Mutating a minibinder against a Phenylobacterium response regulatory domain

The starting design was a helical minibinder of 69 residues, modelled with its second and fifth helices against a response regulatory domain-containing protein from an unclassified Phenylobacterium.

Target sequence: MTIHGARVLVAEDDYLCASDLSDELRRAGACVIGPVPTASDAIALLDSGIDLVVLDVQLRGEIAMPVAQAADRRLIPFVVVSGYEESLFPELLDLAEAWYVKPVAFVSVSARIDALLAQQAS

Starting binder: PVEEKLEKLRRVMGEEDFQIMRYYAPGAYGITLEELVRDPEEAYRKSVRSGVSRKQAAQFVEKVLELLA

Predicted structure:
């Protein structure tokens, strides 16, 4: 599959970032689920047919590891878009398909998602 | 005045984006849009008291005020 028509969950507690990221994903053809600002909201949505998660490292001051683990258990890939470098979170990095440190051009994120989803076609 | 400001936000943003922002206000910032448009300075202080960074609280309040300008 490609990003077009893919159901992409956005978990990001900064409304401005969540809005801008969602706009880019929609422009690229994704069906954005959420965005949501908390780990509990993100986890609650994982059973809604999610193809990929875009995840911040922290959500309302909590590390998003529970979301990453819940996605991993469901075989749902995720990418990280965060203000933190990946070296600070080795366990989360091990589970992630890609890691982007803000500031990042969101077209780079949507392009990587498209490539990742194309690789999963079988 | 609160209802009029909320209706202006709805017109400026469109229904879907307005509802997302309205949803984010309590979940991410510890305030409602109603509280914010009624008294932006108090909404900012409430947001910070709930644990939101001063930068993030200020950016959200300023964005809403910009849309109302």
């Amino acid at each position: 599959m490609t990003i077009h028509g893919a159901r992409v969950l956005v978990a990001e507690d900064d409304y401005l970032c969540a809005s801008d990221l969602s706009d880019e994903l929609r422009r690229a053809g994704a069906c954005v689920i959420g965005p949501v600002p908390t780990a509990s909201d993100a986890i609650a949505l994982l059973d809604s047919g999610i193809d990929l998660v875009v995840l911040d490292v922290q959500l309302r001051g909590e590390i998003a590891m529970p979301v990453a683990q819940a996605a991993d258990r469901r075989l749902i890939p995720f990418v990280v878009v965060s203000g933190y470098e990946e070296s600070l979170f080795p366990e989360l990095l091990d589970l992630a398909e890609a890691w982007y440190v803000k500031p990042v051009a969101f077209v780079s994120v949507s392009a990587r998602i498209d490539a990742l989803l194309a690789q999963q076609a079988s | 005045p609160v209802e009029e400001k909320l209706e202006k936000l709805r017109r400026v943003m469109g229904e879907e984006d307005f509802q997302i922002m309205r949803y984010y206000a309590p979940g991410a910032y510890g305030i409602t849009l109603e509280e914010l448009v009624r008294d932006p300075e108090e909404a900012y202080r409430k947001s910070v008291r709930s644990g939101v960074s001063r930068k993030q609280a200020a950016q959200f309040v300023e964005k809403v005020l910009e849309l109302l300008a």

On the binder's second helix, Tyr24 lay among target Asp13, Tyr15, Ala18 and the Pro35 to Pro37 loop, and hydrogen bonded to the backbone of target Glu12 and Val36. Binder Ile20 and Ala28 rested on the two prolines, Tyr23 hydrogen bonded to target Asp41, and the Gly27 backbone to target Arg60. Binder Met21, Tyr29 and Phe60 gathered around target Tyr15, while Lys63, on the fifth helix, leaned on target Leu16. All structures and outcomes here came from computation, and none was measured at the bench.

The model's output for K63D was severely impaired binding. The lysine had lain against target Leu16, but with aspartate no reliable complex emerged. A short, charged side chain probably covers leucine poorly and is unwelcome near this acidic surface.

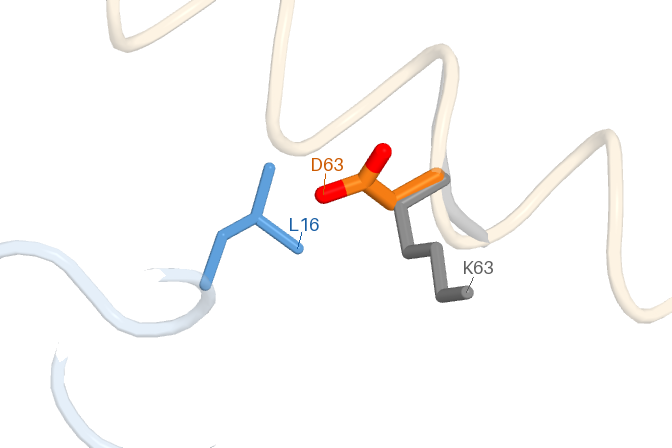
K63D overlaid on the earlier pose beside Leu16, with the old side chain gray, the new one orange and target residues blue. Throughout, dashed lines are the polar contacts of just the one model drawn; only those that persist from model to model count as bonds in the text.

According to the structural model, K63F increased binding. The phenylalanine kept the contact with target Leu16 and also reached Tyr15, plausibly covering more of that hydrophobic pair. This variant became the best design so far.

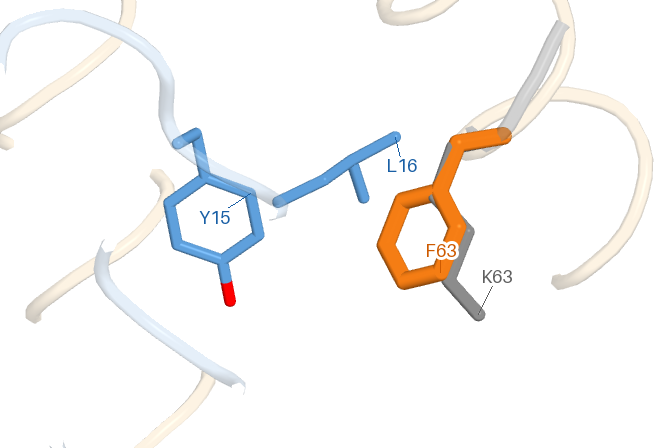
K63F with target Tyr15 and Leu16.

Introduced into that binder, Q59E improved the predicted affinity and was kept. The glutamine had only grazed target Leu16, and the glutamate sat near target Asp14, where like charges should repel. Binder Tyr23 also traded packing on target Val36 for packing on Asp41. These contacts offered no clear explanation for the gain.

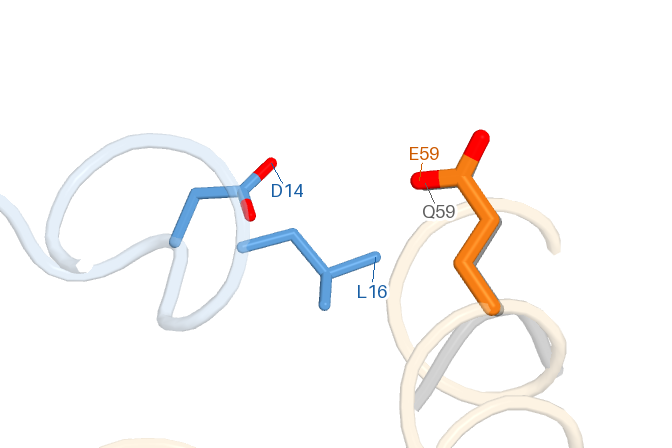
Q59E with target Asp14 and Leu16.

I20K was expected to lower affinity sharply. The isoleucine had rested on target Pro35, and with lysine the model could not place the binder confidently. A proline ring offers a nonpolar surface, which likely suits a branched hydrocarbon better than a flexible, charged chain.

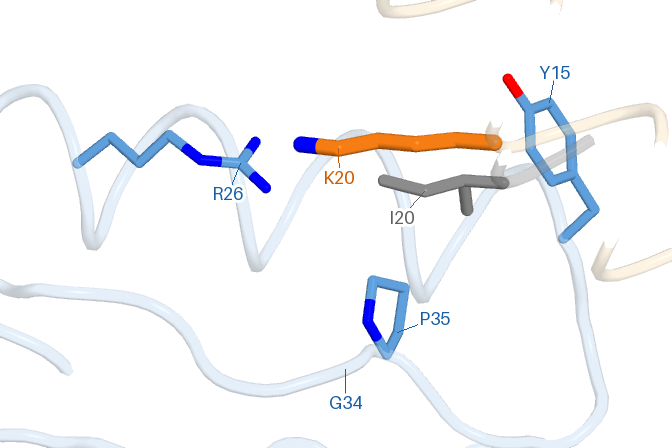
I20K with target Tyr15, Arg26, Gly34 and Pro35.

Added to the best design so far, M21H+Y23R+P26L produced a large loss in computed binding. Binder Met21 had touched target Tyr15, Tyr23 had engaged Pro37 and Asp41, and Pro26 had brushed Arg60. Arginine might in principle pair with Asp41, but no dependable pose remained, and the three mutations could not be judged separately.

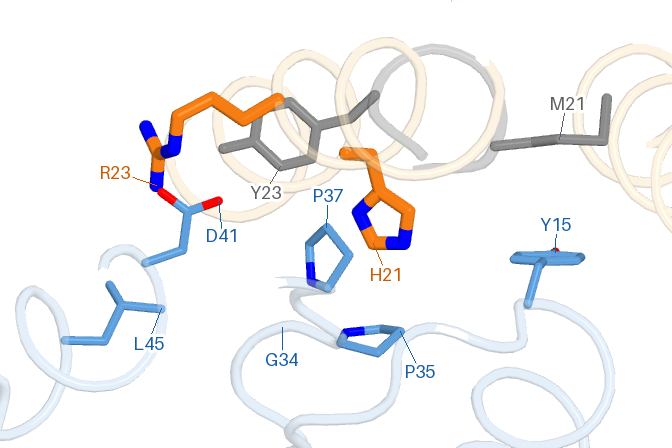
Y23R and M21H with target Tyr15, Gly34, Pro35, Pro37, Asp41 and Leu45.

For Y23F, the prediction was much weaker binding, with no convincing placement on the target. Phenylalanine retains the ring that had lain on target Pro37 but lacks the hydroxyl, which suggests that the hydrogen bond to target Asp41 mattered a great deal.

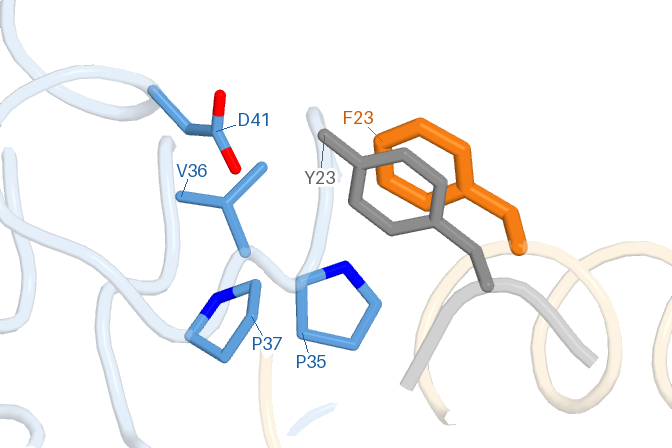
Y23F with target Pro35, Val36, Pro37 and Asp41.

In the model, Y24P decreased binding drastically and left the docking uncertain. Proline could supply neither the tyrosine's broad packing nor its hydrogen bonds to the target backbone, and it may also have distorted the binder's helix.

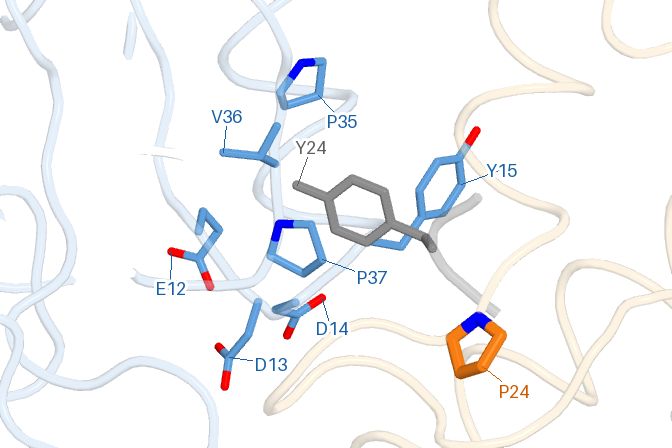
Y24P overlaid on the earlier pose, with target Glu12 to Tyr15 and Pro35 to Pro37.

With I20E+Y29L+S50N, predicted affinity was badly compromised, and no trustworthy complex formed. The variant put a charge where binder Ile20 had met target Pro35, and removed Tyr29, which had both packed against target Tyr15 and hydrogen bonded to its backbone. Binder Ser50 had only skimmed target Arg60. The first two changes seem likelier culprits, though neither was isolated.

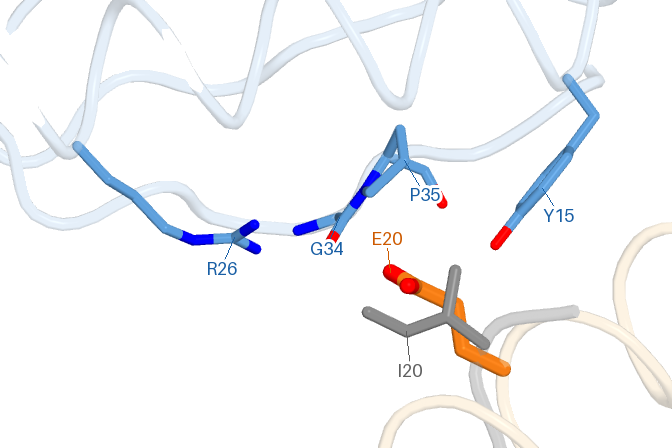
I20E with target Tyr15, Arg26, Gly34 and Pro35.

Y24W+G27R+A28F was expected to reduce affinity greatly. It enlarged three binder residues at once: the central tyrosine, the glycine bonded to target Arg60, and the alanine then touching target Asp13 and Pro37. The model found no settled pose, perhaps because of crowding or because one arginine now faced another.

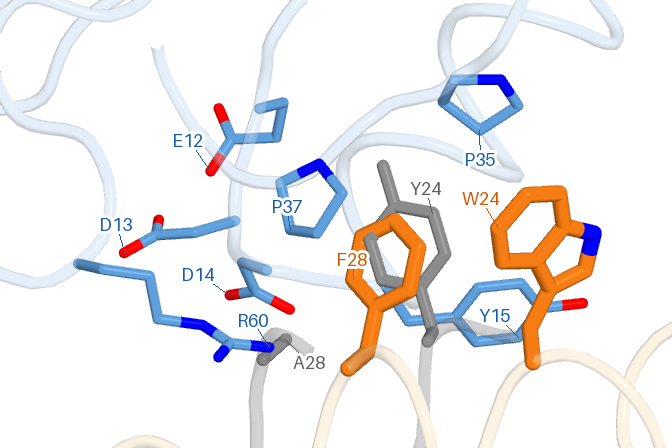
Y24W and A28F with target Glu12 to Tyr15, Pro35, Pro37 and Arg60.

F63W produced a steep loss in modelled binding, and the binder's position became unreliable. Since phenylalanine had fitted against target Tyr15 and Leu16, the wider, rigid indole may have been the wrong shape for that spot.

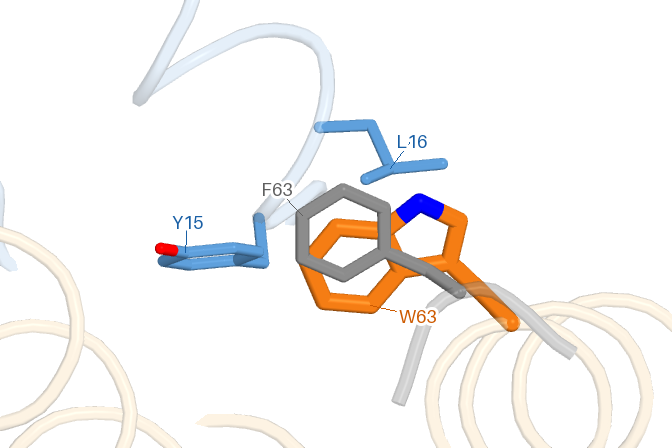
F63W with target Tyr15 and Leu16.

The computed result for F63Y was essentially unaltered binding. Tyrosine covered the same target Tyr15 and Leu16, and its hydroxyl apparently added little. Phenylalanine stayed.

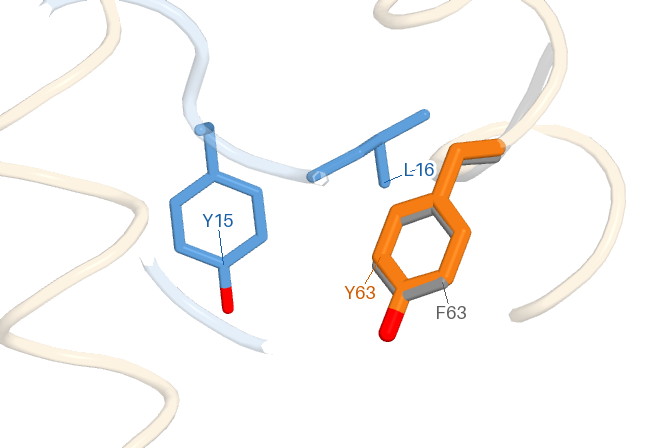
F63Y with target Tyr15 and Leu16.

According to the model, Y24F decreased binding. The ring kept its target neighbours and added Asp14, but the hydrogen bonds to the Glu12 and Val36 backbone disappeared. Binder Tyr23 also lost its packing on target Pro37 and Asp41, and a new hydrogen bond from binder Ser50 to target Arg60 did not compensate. The Tyr24 hydroxyl probably helped seat the whole helix.

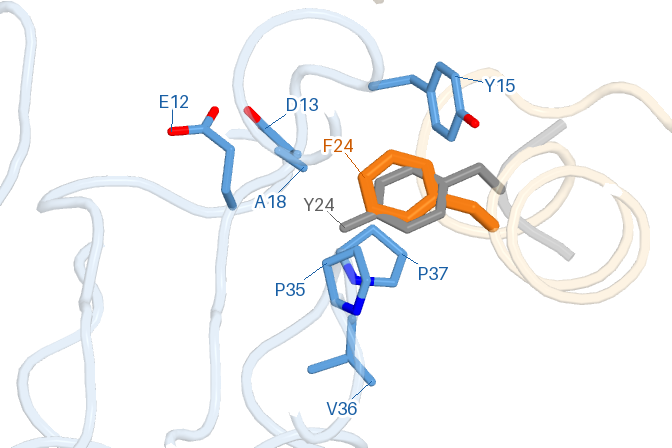
Y24F with target Glu12, Asp13, Tyr15, Ala18 and Pro35 to Pro37.

P26V gave an improved predicted affinity and was carried forward with K63F and Q59E. Valine, like proline, scarcely reached target Arg60, but elsewhere binder Gln56 gained a hydrogen bond to target Asp14. The benefit was presumably indirect, perhaps a small adjustment of the helix once the proline was gone.

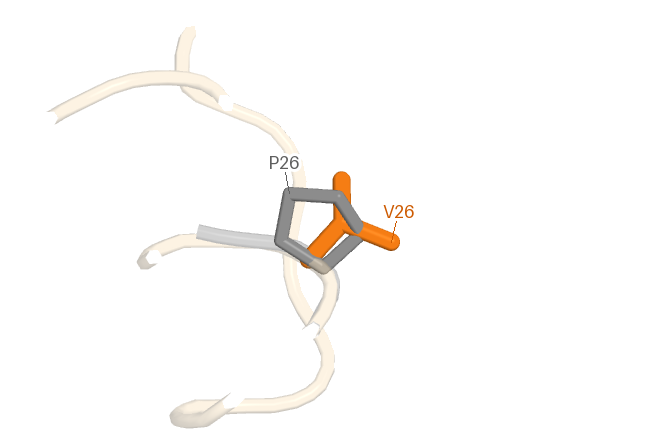
P26V, with no target residue near enough to be drawn.

Y29M was expected to weaken binding severely. Methionine held no consistent contact with the target, whereas tyrosine had provided both packing and a backbone hydrogen bond at target Tyr15. The bond from binder Gln56 to target Asp14 vanished too. A flexible hydrophobic chain apparently could not replace a ring bearing a hydroxyl.

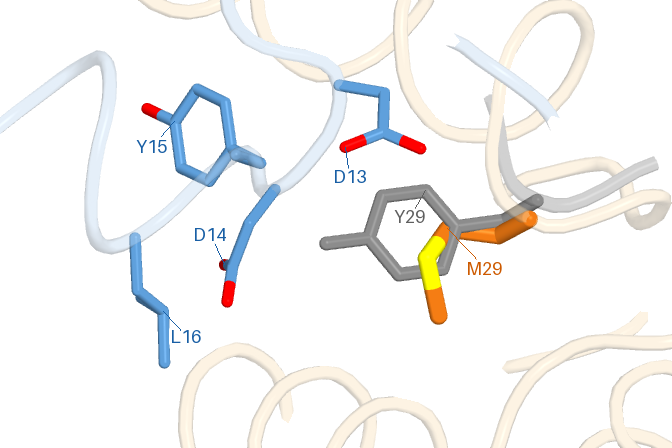
Y29M with target Asp13, Asp14, Tyr15 and Leu16.

Introduced into the best design so far, G27V+Q56R+F63R produced a gain in predicted binding, and all three were kept. Binder Val27 retained the backbone bond to target Arg60 and added packing on Pro37. Arg56 replaced a hydrogen bond to target Asp14 with salt bridges to Asp13 and Asp14, also lying against the latter. Arg63 gave up target Tyr15, stayed on Leu16 and formed a salt bridge with Asp20. Meanwhile binder Glu59 settled against target Leu16, and Ala28 lost touch with Asp13. Charge complementarity is an attractive explanation, but no single mutation could take the credit.

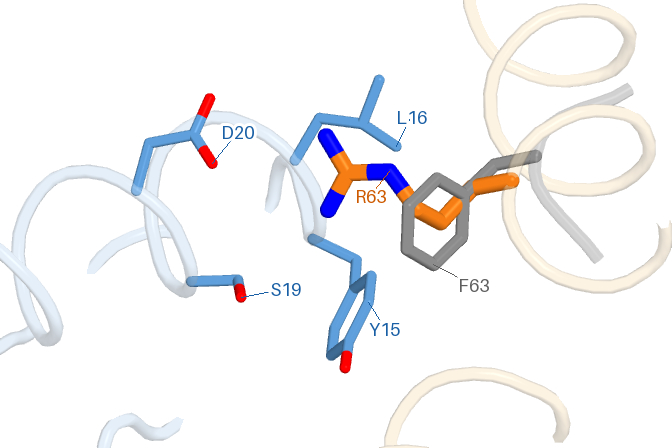
F63R with target Tyr15, Leu16, Ser19 and Asp20.

The model returned practically unchanged binding for E59D, so glutamate was retained. The shorter aspartate still touched target Leu16 and no longer approached Asp14, which suggests that this like-charge encounter had cost little.

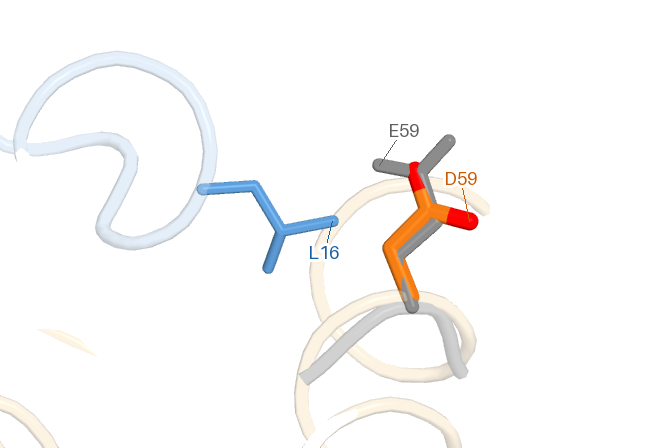
E59D with target Leu16.

In the structural model, V27F+Y29W+R56Y decreased binding heavily, leaving no credible pose. It put larger rings where binder Val27 had met target Pro37 and Tyr29 had met target Tyr15, and it removed the charge behind both Arg56 salt bridges. Any of these could have contributed.

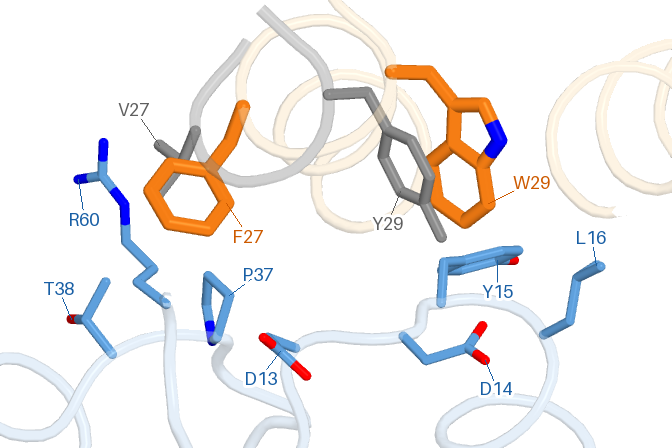
Y29W and V27F with target Asp13 to Leu16, Pro37, Thr38 and Arg60.

The best design overall carried P26V+G27V+Q56R+Q59E+K63R relative to the start. It had a confidently modelled interface and was predicted to bind far better than the starting design.

Final binder: PVEEKLEKLRRVMGEEDFQIMRYYAVVAYGITLEELVRDPEEAYRKSVRSGVSRKRAAEFVERVLELLA

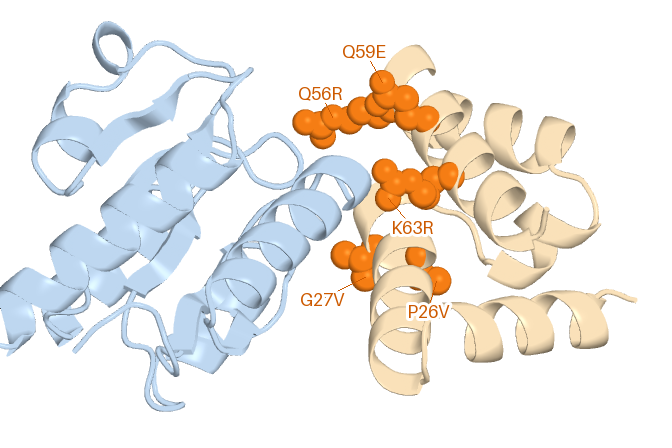
The final complex, with the target pale blue, the binder pale orange and side chains that differ from the start as orange spheres.

For this target, the predictions favor three tyrosines on the binder's second helix, each combining packing with hydrogen bonding: Tyr23 at target Asp41, Tyr24 between the Glu12 and Val36 loops, and Tyr29 at target Tyr15. Around them they favor nonpolar side chains, with binder Ile20 on target Pro35, and Met21 and Phe60 on target Tyr15, although those last two were never tested alone. Valine was preferred to proline at binder position 26, and valine at 27 was accepted as part of a combination.

On the binder's fifth helix, the best model paired Arg56 and Arg63 with the target's Asp13, Asp14 and Asp20. Position 63 seems to need a side chain that covers target Leu16, as phenylalanine, tyrosine and arginine did, while position 59 took either acidic residue. The predictions argue against losing any of the three tyrosines, placing a charge at 20, or putting aspartate or tryptophan at 63, and, less directly, against adding several bulky residues around positions 24 to 29.